Antibody Fv variants against a Planctomycetota peptidase domain

A protein surface that mixes acidic and basic side chains with exposed hydrophobic groups and open backbone poses a problem of compensation: a binder has to cover the greasy parts while replacing the water it strips from the polar ones. The site here was such a surface, on a peptidase S24/S26A/S26B/S26C domain-containing protein from Planctomycetota.

Target sequence: MAAMKAGVMVPIINKVAAGYPTDFDDLDYPVGIADDYVRCPDLHDGNAFAVRVVGDSMEPKFCEGDIVVFSPAAEVHNGDDCFIRFSMPHETTFKRVFFEEGDKIHLQARNEKYPPKTVDGKRVNGIYRAVIKFEQL

Starting antibody Fv: VH: EVKLEESGGGLVQPGGSMKLSCVASRFTFSGKRMNWVRQSPEKGLEWVAQINIKGYYYATHYAESVKGRFTISRDDSKSSVYLQMNNLRAEDTGIYYCTGGHYENWGQGTLVTVSA VL: DIVMTQAAPSVPVTPGESVSISCRSSKSLIDDDDDDDLYWFLQRPGQSPQLLIYRASDRLSGVPDRFSGSGSGTAFTLRISRVEAEDVGVYYCMQDLEKPSTFGAGTKLELK

The predicted pose of the binder on its target:
């Protein structure tokens, strides 16, 4: 029986040249937008998705072109590497997150050349923890 | 796009209890604050309760008129928000909507009627 | 609690004309980021409320540009240019500066 559980094939939702998508559905694979997948047979999240890292803001841990898998079901803690969706306006980013007083979220690049940013938590539409990385050597 | 669907409303006697559910059909909302808002002819639109995300320990806030009687909760693995309503009164009658934390998404509403 | 006042309970309009709907708050809605924490909604007959405008003047994606918000502090206006039949319904303003979030009583847009 070759039936596989959800989350075994994880869609990659962007190409590096296109940057990160500014909005997407995170329930059921985003219809018609993924050209590539990675296999993650032990991942137990059917809503997992992957992105190709854009830019150098998450260096040295994440380099441009790395493929990072995110799990909506995974718990998020202070300092985790996360893909974040914002609304009003729709934006996305990949940063370390810290939950601050006053319902604020502090976003910190791993690359110290980039200044941190604090945003209003009401803008957040999704926070997804990085759980797997595939890198080109 | 998120779709929210409320359920669990109906007719209940004063002093009774009821639990409302709200399910997202196209979106997990683990990073999204959620609200309940109700609407009645007498009071119009009235915010009822809010629950924050796990990063804020699911902190809750309530309208003064429901504090102590209503409990908001969530199950992020099911993309669901709940409203447990106890000791219901006639003034709680209305259509109950589940909304996102910035009110961008609203469900269709579920009617709660509290009547002897 | 912040009181939101919409003085006009209804506004008649002929299709193709423009209308303005007013909203006042009992307290300034300017937040720590110098944005007004004011929202406008449309509730069409038989439907749930639908967000149109946030931060007093920013249109939600997908909302036609004939809807525009203006004002700051305690006085706000929603303008609807070239009104269409589908614009009929009740318009609500809401503040989310402080809990509890509070709504105006609504202004019904009626075709003449």
């Amino acid at each position: 029986m070759a039936a596989m559980k959800a989350g075994v094939m994880v869609p990659i939702i962007n190409k590096v040249a296109a940057g990160y998508p500014t909005d997407f559905d995170d329930l059921d694979y985003p219809v018609g937008i993924a050209d590539d997948y990675v296999r993650c047979p032990d991942l137990h999240d059917g809503n997992a998705f992957a992105v190709r890292v854009v830019g150098d803001s998450m260096e040295p841990k994440f380099c441009e072109g790395d493929i990072v898998v995110f799990s909506p079901a995974a718990e998020v803690h202070n300092g985790d590497d996360c893909f974040i969706r914002f609304s009003m306006p729709h934006e996305t980013t990949f940063k370390r997150v810290f939950f601050e007083e006053g319902d604020k979220i502090h976003l910190q690049a791993r690359n110290e050349k980039y200044p941190p940013k604090t945003v209003d938590g009401k803008r957040v539409n999704g926070i997804y923890r990085a759980v797997i990385k595939f890198e080109q050597l | 796009e998120v779709k929210l669907e409320e359920s669990g409303g109906g007719l209940v006697q004063p002093g009774g209890s009821m639990k409302l559910s709200c399910v997202a059909s196209r979106f997990t909302f683990s990073g999204k604050r959620m609200n309940w808002v109700r609407q009645s002819p007498e009071k119009g639109l009235e915010w009822v309760a809010q629950i924050n995300i796990k990063g804020y320990y699911y902190a809750t806030h309530y309208a003064e008129s429901v504090k102590g009687r209503f409990t908001i909760s969530r199950d992020d693995s099911k993309s669901s928000v709940y409203l447990q309503m106890n000791n219901l009164r006639a003034e709680d009658t209305g259509i109950y909507y589940c909304t996102g934390g910035h009110y961008e998404n609203w469900g269709q509403g579920t009617l709660v009627t509290v009547s002897a | 609690d912040i009181v939101m006042t919409q003085a006009a309970p209804s506004v008649p309009v002929t299709p193709g004309e423009s209308v303005s709907i007013s909203c006042r708050s009992s307290k300034s809605l300017i937040d720590d980021d110098d944005d007004d924490d004011l929202y406008w909604f449309l509730q069409r007959p038989g439907q749930s409320p639908q967000l149109l405008i946030y931060r007093a003047s920013d249109r939600l994606s997908g909302v036609p540009d004939r809807f525009s918000g203006s004002g700051s502090g305690t006085a706000f206006t929603l303008r609807i240019s070239r009104v269409e039949a589908e614009d009929v319904g009740v318009y609500y303003c809401m503040q989310d500066l402080e809990k509890p979030s509070t709504f105006g009583a609504g202004t019904k847009l009626e075709l003449k």

All structures and outcomes were computed, and nothing was measured in a lab. Numbering runs sequentially along each chain. Antibody residues are labelled heavy or light, and the rest belong to the target. Each mutant was compared with the reference, the best design up to that point, initially the starting Fv.

Mutant 1 changed heavy R to I at position 26, heavy K to W at position 54 and light Y to R at position 54. The arginine had grazed target D25 to L27, the lysine had formed a salt bridge with E75, and the tyrosine had rested against M88. Predicted affinity was far lower. No reliable complex emerged, so the loss of the salt bridge and of the aromatic cover was only a plausible explanation.

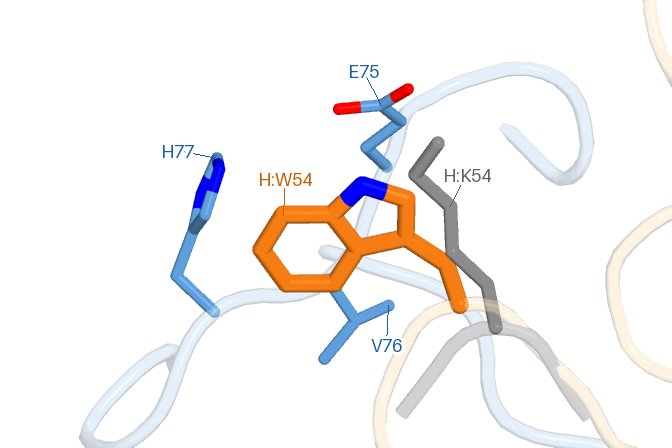
Heavy K to W at position 54 near target E75, V76 and H77, with the old side chain gray, the new one orange and target residues blue. Only one of the repeated predictions is pictured each time, with dashes for its possible hydrogen bonds; the text counts only contacts that most of the models share.

Mutant 2 changed only heavy T to P at position 28, in CDR-H1. The threonine had hydrogen-bonded to target D26 through both backbone and side chain, and had touched L27 and P72. The change was predicted to be harmful. Proline found no lasting contact, although heavy E104 reached M88. Having neither an amide hydrogen nor a hydroxyl, proline probably could not replace the bonds to D26.

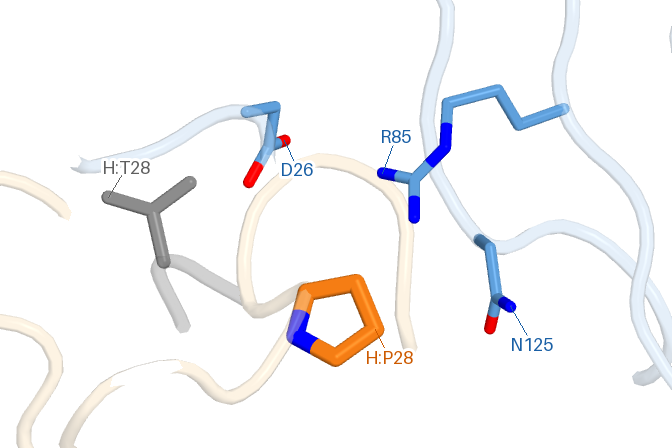
Heavy T to P at position 28 with target D26, R85 and N125, the old binder overlaid on the new pose.

Mutant 3 combined heavy F to Y at position 27, heavy E to G at position 104 and light Y to H at position 39. The phenylalanine had lain against target R85, while the other two sat at the fringe of the interface near M88. Predicted binding was greatly reduced. The antibody could not be placed with confidence, leaving the cause unresolved.

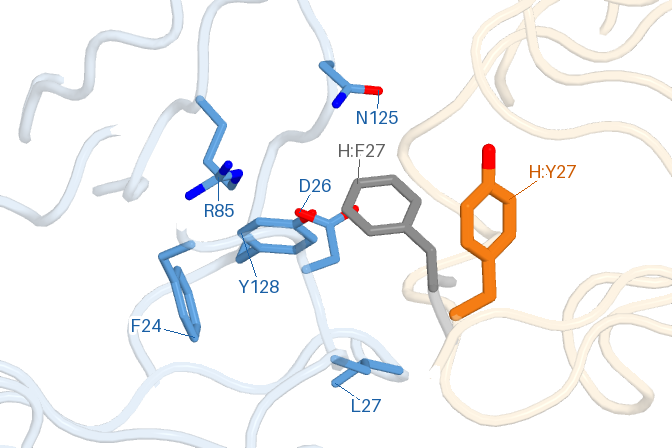
Heavy F to Y at position 27 among target F24, D26, R85 and Y128.

Mutant 4 changed heavy T to P at position 28, heavy H to E at position 102 and light D to E at position 37. The threonine had held target D26, the histidine had touched M88 and bonded to the K122 backbone, and the aspartate had paired with K122. Predicted affinity increased, and this became the reference.

Light E37 now bridged both K122 and R123, heavy E102 lay against those two and M88, and heavy P28 met N47 and P72. Light D31 and light D35 gained salt bridges to R123, and light R55 bonded to the M88 backbone. Since proline alone had been unfavorable, the likely source of the gain was added negative charge and reach around this basic helix, though neither glutamate was tested separately.

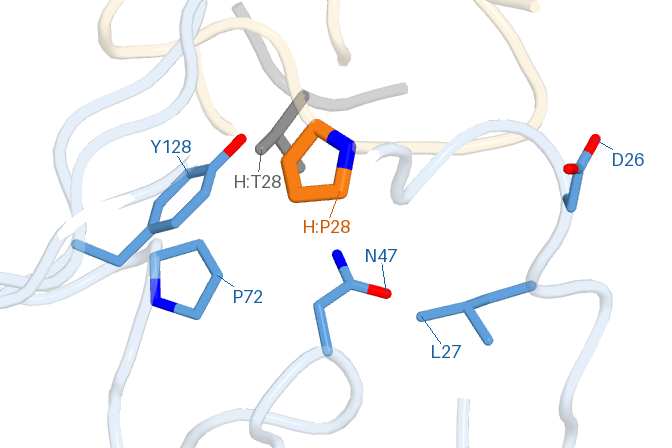
Heavy T to P at position 28 with target D26, L27, N47 and P72.

Mutant 5 carried heavy I to F at position 53, light D to S at position 31 and light Y to L at position 39. The isoleucine had contacted target F99, the aspartate had paired with R123, and the tyrosine had brushed M88 and K122. The set was expected to reduce affinity. Heavy F53 still met F99, but both new light residues lacked steady contacts. Losing the R123 bridge may have outweighed a new one between light K99 and target D103.

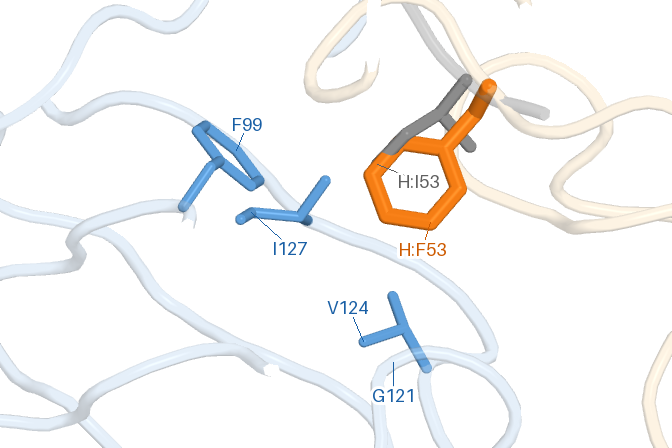
Heavy I to F at position 53 beside target F99, V124 and I127.

Mutant 6 changed heavy G to N at position 31, heavy E to K at position 104 and light L to V at position 60. The glycine had skimmed target V124 to I127, the glutamate had hovered near M88, and the leucine had packed against M88. Predicted affinity decreased sharply, and no dependable pose remained. The charge reversal or the shorter side chain at M88 could have contributed.

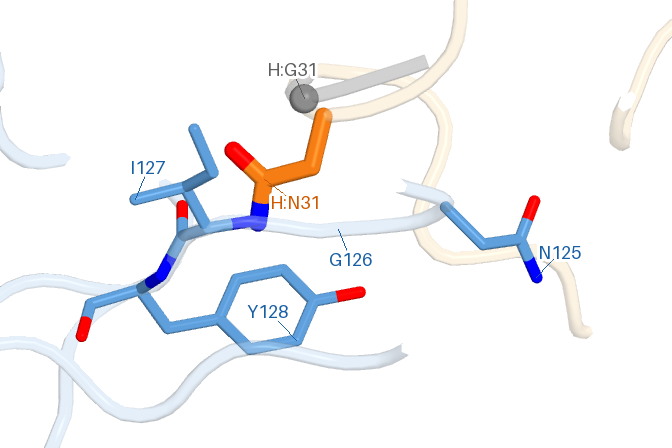
Heavy G to N at position 31, overlaid on the reference pose, with target N125 to Y128.

Mutant 7 introduced heavy N to V at position 52, light D to S at position 35 and light S to Y at position 61. The asparagine had bonded to target D103 and the aspartate to R123, while the serine had no regular partner. Predicted binding was reduced. Both interactions disappeared, as did the bridge from light D31 to R123, and the tyrosine added no contact. The lost polar pairings were the likely cost.

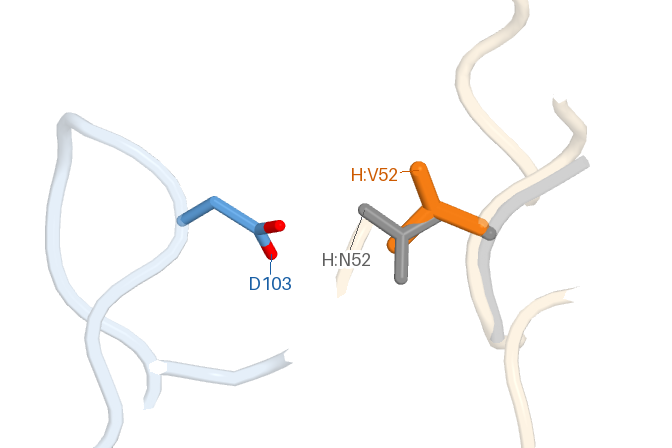
Heavy N to V at position 52 next to target D103.

Mutant 8 made one change in CDR-H2, heavy Y to F at position 56. The tyrosine had lain on target F99, E100 and D103 and hydrogen-bonded to the backbone of E100 and K104. This was predicted to be helpful, and it became the reference. The ring gave up those bonds and settled against F99, D103, K104 and I105. The hydroxyl's bonds may not have repaid its desolvation, or may have held the ring away from a better fit.

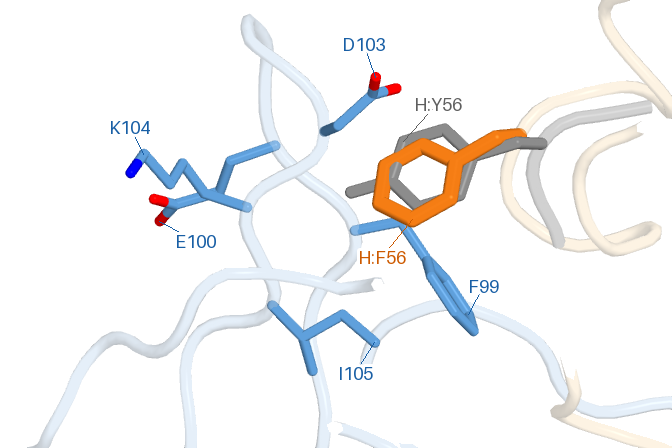
Heavy Y to F at position 56 with target F99, E100 and D103 to I105.

Mutant 9 changed heavy P to T at position 28, heavy F to Y at position 56 and heavy E to N at position 102. The proline had touched target N47 and P72, the ring the F99 patch, and the glutamate M88, K122 and R123. Predicted affinity was lower. The bonds to D26 and to the E100 and K104 backbone returned, but contacts of these positions with I105 and R123 were lost. Restoring the hydroxyl and removing the charge probably both mattered.

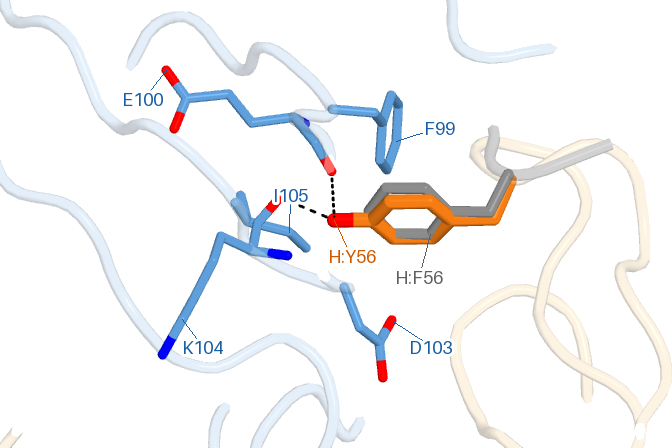
Heavy F to Y at position 56 with target F99, E100 and D103 to I105.

Mutant 10 combined heavy I to N at position 53, light E to D at position 37 and light Y to T at position 54. The isoleucine had by now only grazed target F99 and I105, the glutamate had bridged K122 and R123, and the tyrosine had covered M88. Together these were predicted to be harmful. Heavy N53 stayed marginal and light T54 still touched M88, but light D37 reached only K122, suggesting that the acid's length mattered.

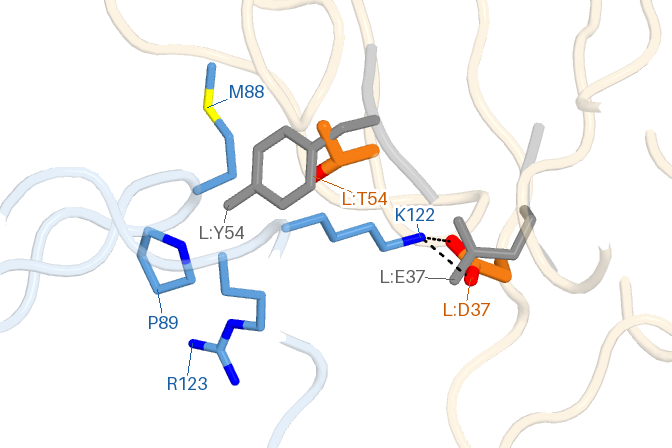
Light E to D at position 37 and Y to T at position 54, with target M88, K122 and R123.

Mutant 11 changed heavy E to W at position 104, light E to Q at position 37 and light Y to I at position 54. The first and third had contacted target M88, and the second K122 and R123. Predicted affinity fell steeply, with no trustworthy pose to inspect. Glutamine cannot form salt bridges, and reshaping two neighbors of M88 may have compounded that loss.

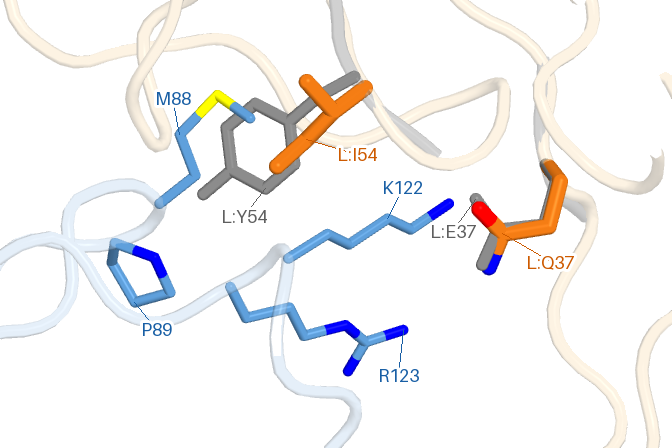
Light E to Q at position 37 and Y to I at position 54, overlaid on the reference pose, with target M88, K122 and R123.

Mutant 12 carried heavy S to L at position 30, heavy G to I at position 55 and light R to Q at position 55. The serine had bonded to the backbone of target P72 and I127, the glycine had brushed F99, and the arginine had bonded to the M88 backbone while lying against R123. The changes were expected to reduce affinity greatly. Heavy I55 packed against V76 and F99, but the other two lost their contacts. The new packing apparently could not replace hydrogen bonds to target backbone.

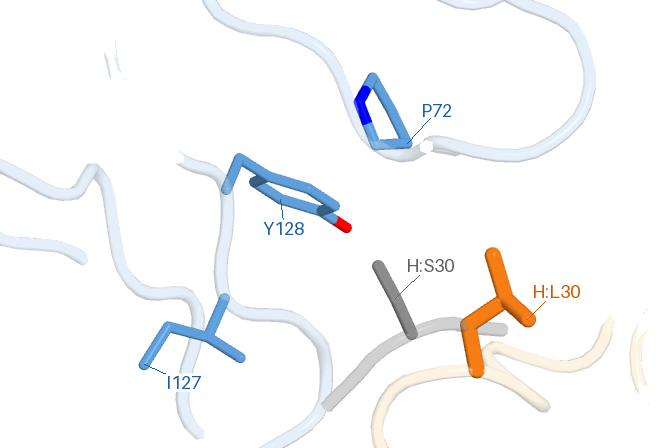
Heavy S to L at position 30 near target P72, I127 and Y128.

Mutant 13 changed heavy S to K at position 30, heavy G to S at position 31 and heavy G to N at position 55. The serine had held the backbone of target P72 and I127, while the glycines had made only glancing contact near G126 and F99. Predicted binding was improved, making this the reference. Heavy K30 bonded to the backbone of P72 and A73, heavy S31 to that of I127, and heavy N55 to that of V76 while also touching F99. Satisfying more exposed backbone plausibly outweighed the loss of heavy F27's packing against F24, Y29 and R85.

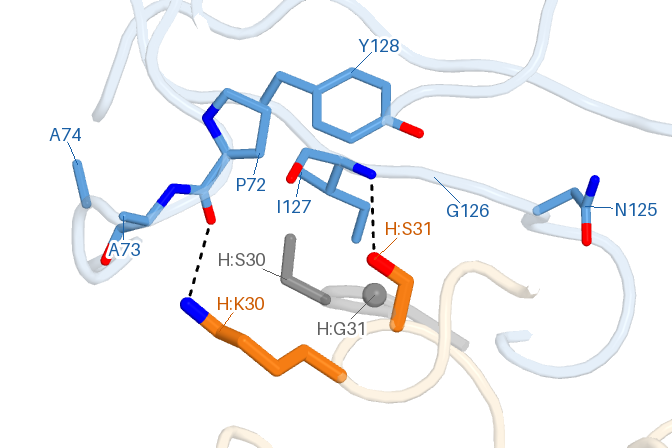
Heavy S to K at position 30 and G to S at position 31, with target P72, A73, G126 and I127.

Mutant 14 introduced heavy P to T at position 28, heavy K to T at position 32 and heavy E to N at position 102. The first two had leaned on target N125, and the glutamate on M88, K122 and R123. Predicted affinity decreased. Heavy T28 regained D26, but heavy T32 scarcely reached N125, and R123 lost heavy position 102 along with its bridges to light D31 and light D35. A loosened network around R123 seemed the likeliest cause.

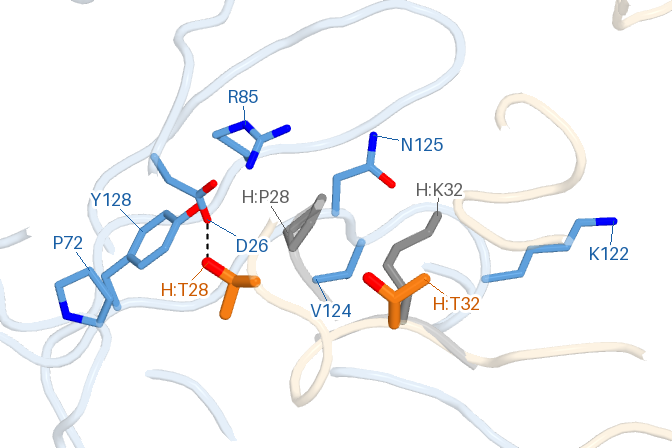
Heavy P to T at position 28 and K to T at position 32, with target D26, K122 and N125.

Mutant 15 changed heavy P to D at position 28, heavy K to T at position 32 and heavy R to Q at position 33. The proline and lysine had touched target N125, and the arginine had formed salt bridges with D103 and D120. Predicted binding was essentially unchanged, and the reference stayed. Heavy T32 made little contact, but heavy D28 bonded to Y128 and heavy Q33 to D103, perhaps offsetting the lost bridges.

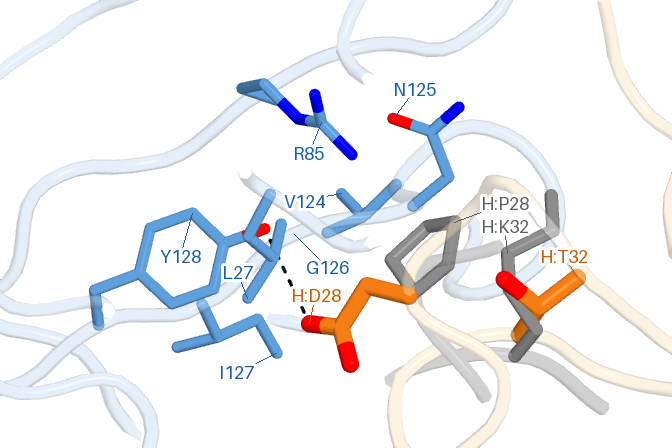
Heavy P to D at position 28 and K to T at position 32, with target R85, N125 and Y128.

Mutant 16 combined heavy K to V at position 30, heavy N to V at position 55 and light L to W at position 60. The lysine had bonded to the backbone of target P72 and A73, the asparagine to that of V76, and the leucine had touched M88. Predicted affinity was much lower. Heavy V55 kept F99 and light W60 covered S87 and M88, but heavy V30 lost contact. Valine side chains cannot hydrogen-bond, which probably left that backbone without partners.

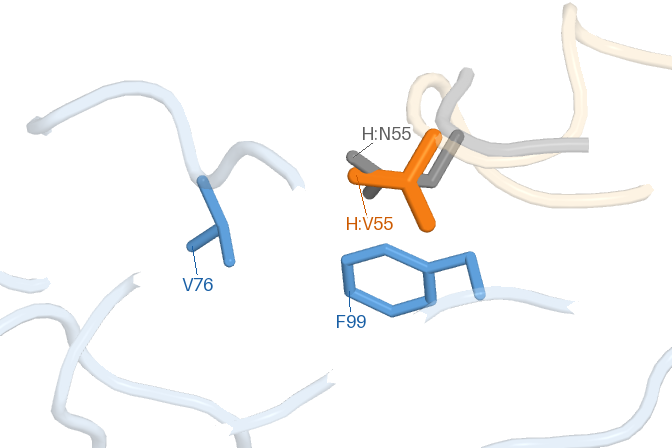
Heavy N to V at position 55 beside target V76 and F99.

The best design was mutant 13, with a confidently modelled interface and predicted binding far better than at the start. It had accumulated heavy P28, K30, S31, N55, F56 and E102, together with light E37.

Final sequence: VH: EVKLEESGGGLVQPGGSMKLSCVASRFPFKSKRMNWVRQSPEKGLEWVAQINIKNFYYATHYAESVKGRFTISRDDSKSSVYLQMNNLRAEDTGIYYCTGGEYENWGQGTLVTVSA VL: DIVMTQAAPSVPVTPGESVSISCRSSKSLIDDDDDDELYWFLQRPGQSPQLLIYRASDRLSGVPDRFSGSGSGTAFTLRISRVEAEDVGVYYCMQDLEKPSTFGAGTKLELK

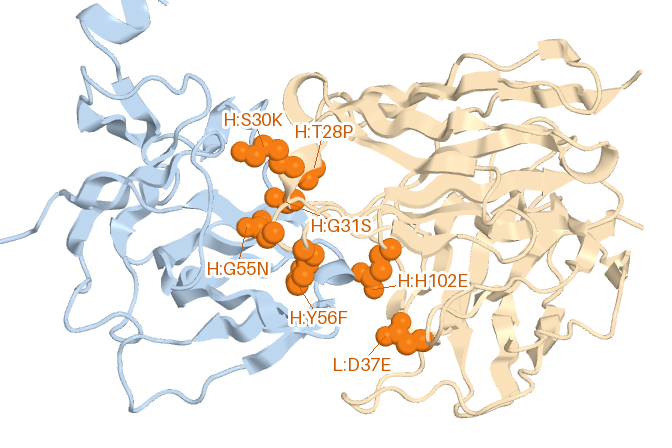
The whole final complex, with the target pale blue, the antibody pale orange and side chains that differ from the start as orange spheres.

Overall, the predictions favored a cluster of acids around target K122 and R123: aspartates at light 31, 35 and 96, and glutamates at light 37 and heavy 102. They favored hydrophobic cover of target M88 by light L51, Y54 and L60, and phenylalanine over tyrosine at heavy 56 against target F99 and I105, the only gain traced to a single change. At heavy 30, 31 and 55 they preferred polar side chains able to bond to target backbone. Heavy N52 and heavy K54 supplied partners for target D103 and E75, while heavy 28, 32 and 33 tolerated one joint replacement.

The changes to avoid, inferred from mutants carrying several at once, were shortening or neutralizing the acids facing the basic helix, placing aliphatic side chains at heavy 30 and 55, and disturbing the residues around target M88, including heavy E104.